# Mutating a nanobody against flagellar protein FliT

Target, flagellar protein FliT from the PVC group: MSDQEIIAVLVKERERCRQLVQLYQSLRAARDQGALPDPEVLQTANRILTQVLTHIRDLPRKPSTSLDTEDNRQEARRLLREIGDLLERAIVAERETRERATPKPAPPAGAVMNRAMRMYAGT

Starting nanobody, numbered sequentially along the chain: EVQLVESGGGQVETGGSLRLSCQASGSISSIKLTAWFRQRPGKEREFVATISSGSGSATYGSSVKGRFTISRDNAKSTVYLQMNSLKPEDTAVYYCYAFGDYDQSWGQGTQVTVSS

Backbone model:
Amino acid sequence: MSDQEIIAVLVKERERCRQLVQLYQSLRAARDQGALPDPEVLQTANRILTQVLTHIRDLPRKPSTSLDTEDNRQEARRLLREIGDLLERAIVAERETRERATPKPAPPAGAVMNRAMRMYAGT
Amino acid sequence: EVQLVESGGGQVETGGSLRLSCQASGSISSIKLTAWFRQRPGKEREFVATISSGSGSATYGSSVKGRFTISRDNAKSTVYLQMNSLKPEDTAVYYCYAFGDYDQSWGQGTQVTVSS
Repeated sequence: MSDQEIIAVLVKERERCRQLVQLYQSLRAARDQGALPDPEVLQTANRILTQVLTHIRDLPRKPSTSLDTEDNRQEARRLLREIGDLLERAIVAERETRERATPKPAPPAGAVMNRAMRMYAGT
Repeated sequence: EVQLVESGGGQVETGGSLRLSCQASGSISSIKLTAWFRQRPGKEREFVATISSGSGSATYGSSVKGRFTISRDNAKSTVYLQMNSLKPEDTAVYYCYAFGDYDQSWGQGTQVTVSS
């Protein structure tokens, strides 16, 4: 495969990974509004995950070192890191669509300020 | 570089169970996810299951969901695929796959044969 072909695959799969994250985030948002997960959206997300892993697997074992120029090697490294981060987000988001949303208790009056800071600081 | 070695394949009757192992050597901390693929006779390679190295969350292909379980033992640098309620359609070569920050790796595969 040429450098152009490898980079083109990585760019396309990064877009599929963004799409995958969006699908799971939309399922989570719908679930937060009380809807059940749409089984067809879940099946589509699993199909996209399968496509991403299949297409990347068909690349050389070390795409980042298989390219002819340092500029292309750097681009491939950047793309692979982005794909990896997106895949991790997608897998976590899929698990979250299966978990029940925990309703946040209504805070007592006058206790809203610095809630995140209090929790973070561990007073 | 990560090297992957699959084991645990074999022949089993319909309804039986097998557990595949994938042992990684090298730096496991660079792995983002580990997956199983399979290639059935005359078919394209298909995704079976994946497990995230970060969260340990798992996702499955639709044809195996509910029957197969992927798991990880970090102390042994090993990922497992527990295959239950096996069917003749599960007959395939099963491949372990690892995706890392800058590279990927796969093993040579292990044959699983499910007889009637």

All structures and binding outcomes here were computed, and none were measured.

## Y97I and Q104M

The CDR3 pair Y97I and Q104M was predicted to be tolerated, ranking about level with the starting design. Position 97 traded contact with FliT's R57 for contact with its L53. Q104 had hydrogen-bonded to the target backbone at I56, L59, P60 and R61, whereas methionine simply lay against L53, I56 and R57. New hydrophobic contact may have offset the lost bonds. The starting design remained the parent sequence.

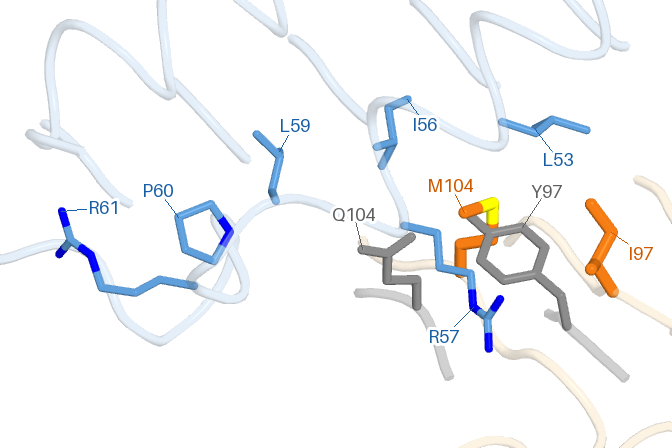
Q104M and Y97I near FliT's L53, I56, R57 and L59 to R61, with old side chains gray, new ones orange and target residues blue. Dashes in these pictures mark polar contacts in a single prediction; the description keeps to bonds found in a majority of the models.

## G54Y and Y97E

Combining G54Y in CDR2 with Y97E gave a large predicted loss. G54 had only grazed FliT's E88, and Y97 had rested against its R57. Glutamate might seem a natural partner for arginine, but the mutant could not be placed reliably on the target, so neither mutation's role was clear.

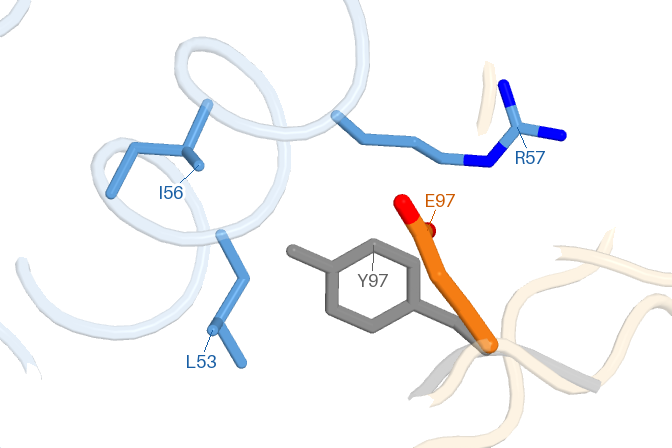
Y97E, overlaid on the parent's pose, beside FliT's L53, I56 and R57.

## I28T, T34M, D101E and D103S

The mutant carrying I28T, T34M, D101E and D103S ranked far worse, with no dependable binding geometry. CDR1 residues I28 and T34 had made no stable contact with FliT. In CDR3, D101 had skimmed the target's R77, L80 and R81, while D103 had touched its K62. Removing an acid beside that lysine may have hurt, as might altered support for CDR1.

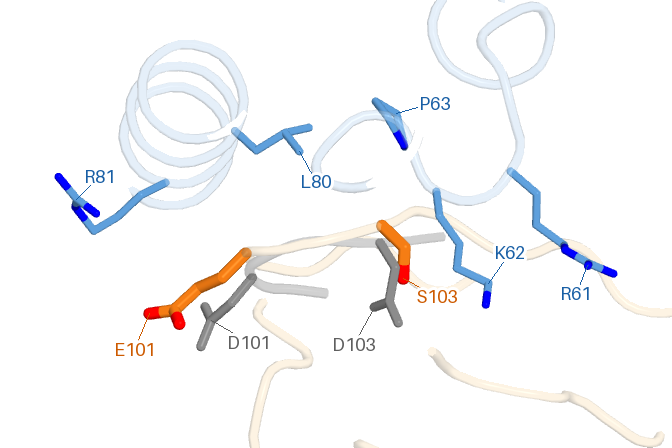
D103S and D101E with FliT's R61, K62, P63, L80 and R81.

## S57V, F99M, Y102M and D103S

Together, S57V, F99M, Y102M and D103S were predicted to be very damaging. The nanobody's S57 had hydrogen-bonded to FliT's R95, F99 had sat among the target's I56, L80, I83, G84 and L87, and Y102 had engaged its S64, R77 and R81. Losing two aromatic rings and several polar groups at once may have been too much, though the resulting complex was too uncertain to tell.

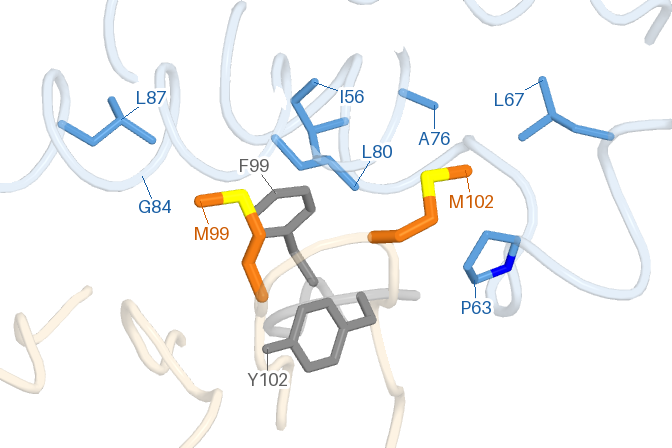
Y102M and F99M amid FliT residues including I56, P63, L80 and L87.

## L33Y, G54F, T59I and D101G

A large predicted loss followed L33Y, G54F, T59I and D101G. L33 in CDR1 had met FliT's L53 and L87, and T59 in CDR2 its L49, while the other two positions had been peripheral. Tyrosine may have been too bulky or polar between the target leucines, but no convincing pose emerged to test that idea.

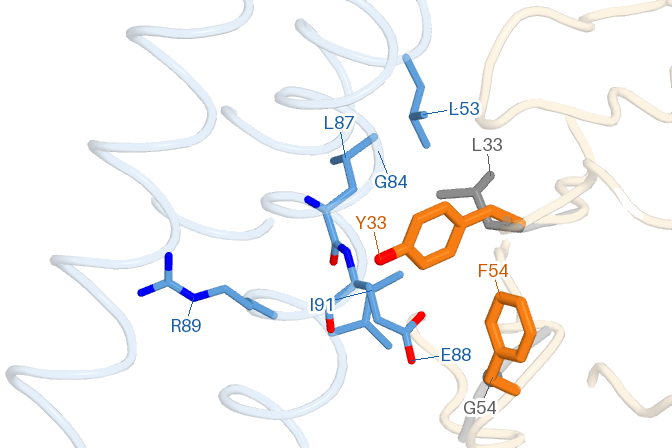
L33Y and G54F, overlaid on the parent's pose, near FliT's L53, L87, E88 and I91.

## I28V and D101E

I28V with D101E ranked better. Position 28 stayed out of steady contact, but E101 now leaned against FliT's R77 and R81 and formed a salt bridge with R81. Glutamate is one methylene longer than aspartate, and that reach was the likeliest explanation, although neither mutation was tested alone. The nanobody's D103 also gained a salt bridge to the target's K62. Both mutations entered the parent sequence.

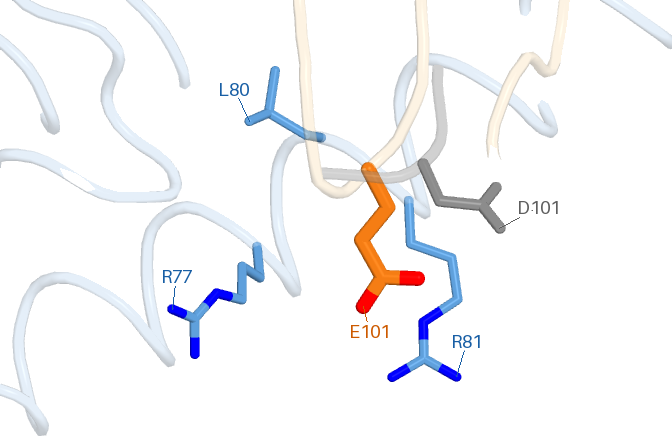
D101E beside FliT's R77, L80 and R81.

## L33S, S55E, G100S and Y102K

With L33S, S55E, G100S and Y102K, the nanobody ranked far worse and had no well-defined placement. The first mutation removed the leucine that met FliT's L53 and L87. The nanobody's S55 had hydrogen-bonded to the target's E88, and Y102 had lain against its R77, so both replacements risked like-charge repulsion. G100 had only brushed the target's L80.

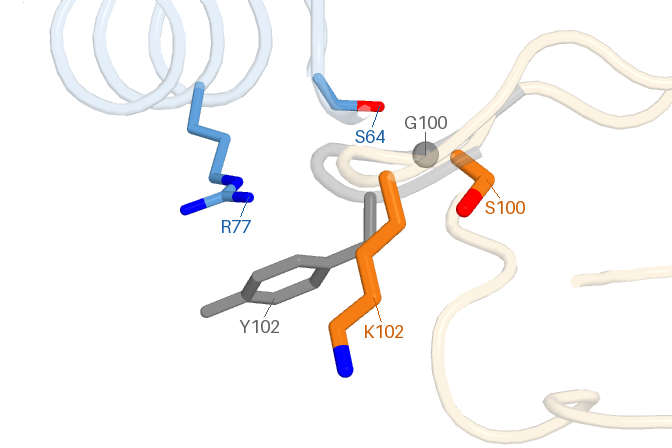
Y102K and G100S, overlaid on the parent's pose, with FliT's S64 and R77.

## T50R and G100S

Pairing T50R with G100S was predicted to be strongly damaging. The nanobody's T50, in CDR2, had touched FliT's I91, a hydrophobic neighbor that plausibly suited a long, charged arginine poorly. Serine at 100 could also have changed the shape of CDR3. The modelled complex was too unreliable to separate these possibilities.

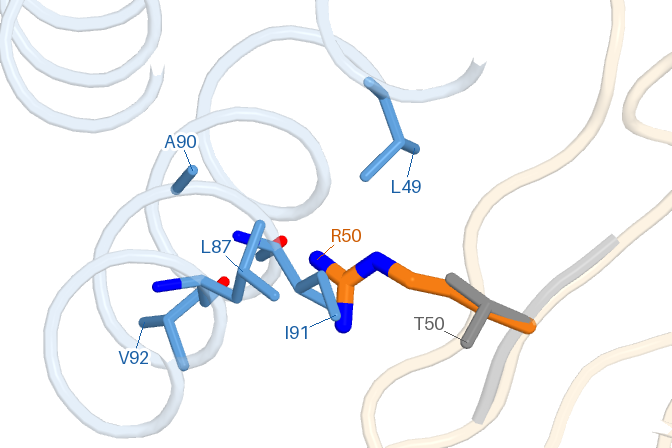
T50R, overlaid on the parent's pose, near FliT's L49, L87, A90, I91 and V92.

## S52E and F99W

S52E plus F99W also brought a large predicted loss, leaving the binding mode unresolved. S52 in CDR2 had hydrogen-bonded to FliT's E88, so glutamate would have set one acid beside another. Tryptophan may also have crowded the space that F99 occupied among the target's I56, L80, I83 and G84.

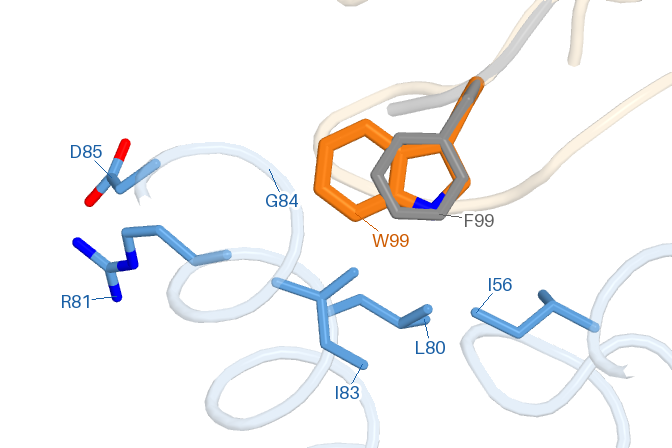
F99W, overlaid on the parent's pose, among FliT's I56, L80, R81, I83, G84 and D85.

## S52V

On its own, S52V was predicted to be advantageous. Valine gave up serine's hydrogen bond to FliT's E88 and instead nestled against both E88 and I91. The nanobody's framework residue F37 also picked up contact with the target's T54. A compact nonpolar side chain here was apparently worth more than the hydrogen bond, and V52 joined the parent sequence.

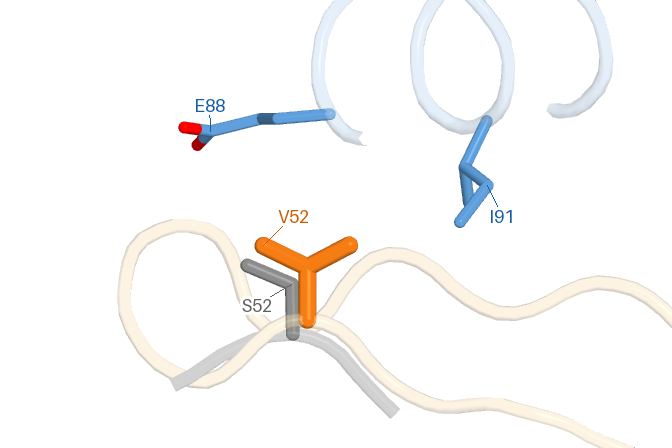
S52V next to FliT's E88 and I91.

## Y102G

The single mutation Y102G ranked worse. The backbone hydrogen bond to FliT's S64 survived, as it needed no side chain, but the ring's contact with the target's R77 disappeared. The neighboring nanobody residue E101 lost touch with R77 too. Tyrosine probably both covered that arginine and steadied the loop.

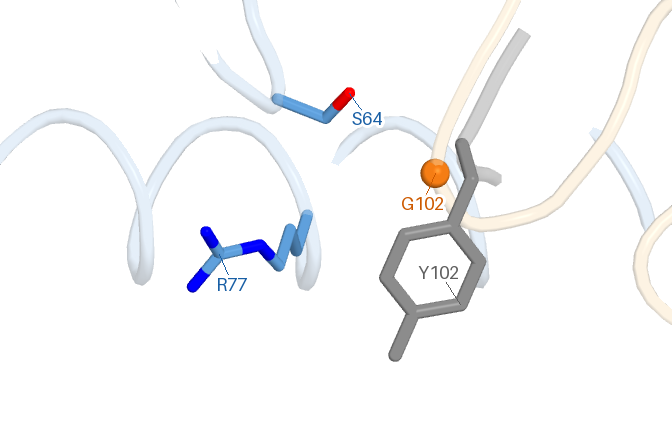
Y102G with FliT's S64 and R77.

## S55V, Y97D, E101P and Y102W

The set S55V, Y97D, E101P and Y102W ranked far worse. D97 formed a salt bridge with FliT's R57, but lost the tyrosine's contact and hydrogen bond with the target's L53. Proline at 101 gave up the R81 salt bridge, W102 only skirted the target's R77 and L80, and position 55 remained marginal. The new charge pair seemed poor compensation for a loosened CDR3.

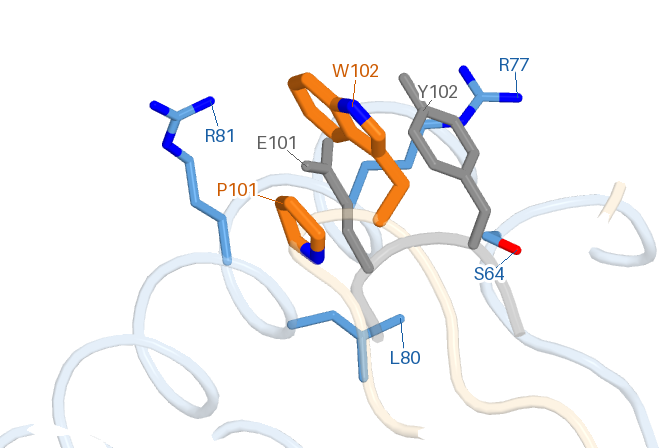
Y102W and E101P near FliT's S64, R77, L80 and R81.

## F99L

F99L alone gave a predicted loss. Phenylalanine had pressed against FliT's L53, I56, L80 and I83, while leucine made only glancing contact with L80, I83, G84 and L87. In this parent sequence, the smaller side chain probably left the hydrophobic patch underfilled.

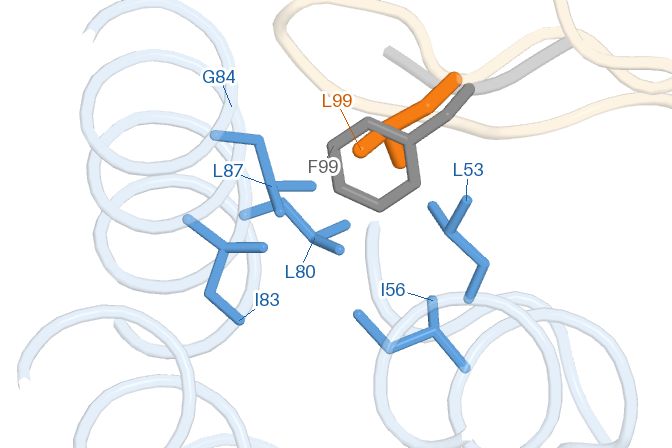
F99L among FliT's L53, I56, L80, I83, G84 and L87.

## L33I, V52I, Y97L and G100S

The mostly conservative mutations L33I, V52I, Y97L and G100S were predicted to be very damaging. I33 kept FliT's L87 but exchanged L53 for E88, and I52 retained valine's partners. L97 still touched the target's L53, without the hydrogen bond or the R57 contact, and S100 made no lasting contact. These modest shifts did not clearly explain so large a drop.

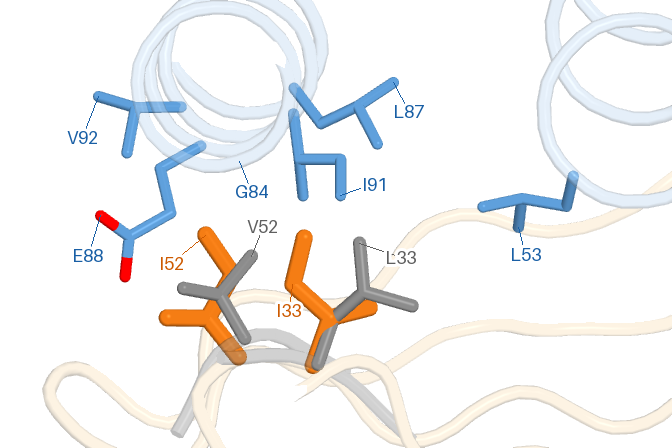
L33I and V52I near FliT's L53, G84, L87, E88, I91 and V92.

## L33R, S55R, Y97P and E101D

L33R, S55R, Y97P and E101D ranked far worse, and no credible pose was found. Arginine at 33 would have put a charge between FliT's L53 and L87, proline at 97 could have distorted the strand leading into CDR3, and aspartate shortened the acid that reached the target's R81. Any of these might have masked a benefit from R55 near the target's E88.

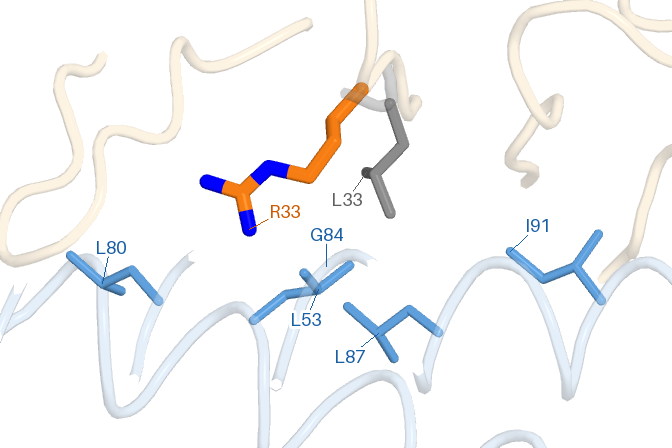
L33R, overlaid on the parent's pose, near FliT's L53, L80, G84, L87 and I91.

## G54R, S57A, F99L and G100L

G54R, S57A, F99L and G100L together produced a predicted gain. Where G54 had made no steady contact, arginine formed a salt bridge with FliT's E88, although the nanobody's K32 lost its own bridge to that residue. A57 kept serine's contacts with the target's I91 and V92 and added R95. L99 again touched FliT only lightly, and L100 had no stable partner. Since F99L alone had ranked worse, the other mutations presumably outweighed or changed its effect, but none could be credited individually. All four were kept.

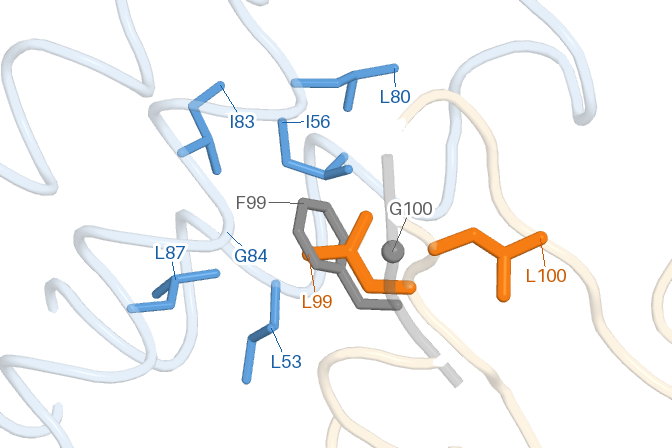
F99L and G100L with FliT's L53, I56, L80, I83, G84 and L87.

## What FliT wants from a binder

The best design carried I28V, S52V, G54R, S57A, F99L, G100L and D101E. It ranked far better than the start and had a confidently predicted interface.

Its sequence: EVQLVESGGGQVETGGSLRLSCQASGSVSSIKLTAWFRQRPGKEREFVATIVSRSGAATYGSSVKGRFTISRDNAKSTVYLQMNSLKPEDTAVYYCYALLEYDQSWGQGTQVTVSS

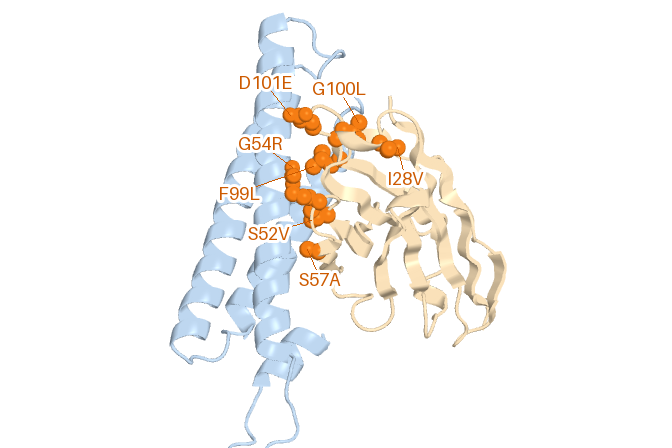
The whole final complex, with FliT pale blue, the nanobody pale orange and side chains differing from the start shown as orange spheres.

The predictions favored nonpolar cover for FliT's helical surface around L53, L87 and I91. The nanobody supplied it with L33, framework residues F37 and F47, and small CDR2 side chains at 50, 52 and 57. Valine at 52 was the only gain shown in isolation. Tyrosines at 97 and 102 lay against the target's R57 and R77. At 99, phenylalanine beat leucine in a direct comparison, even though the best design carried leucine.

Around that core, the favored designs matched charges. Nanobody residues K32, R45 and R54 paired with FliT's D85, D58 and E88, while E101 and D103 sat by its R81 and K62. Q104 and W106 hydrogen-bonded to the target around R61, though the Q104 bonds appeared replaceable.

The predictions argued against stripping the side chain from 102. More tentatively, because the evidence came from combined mutations, they disfavored replacing L33, putting arginine at 50 or an acid at 97, and placing like charges beside FliT's E88 or R77.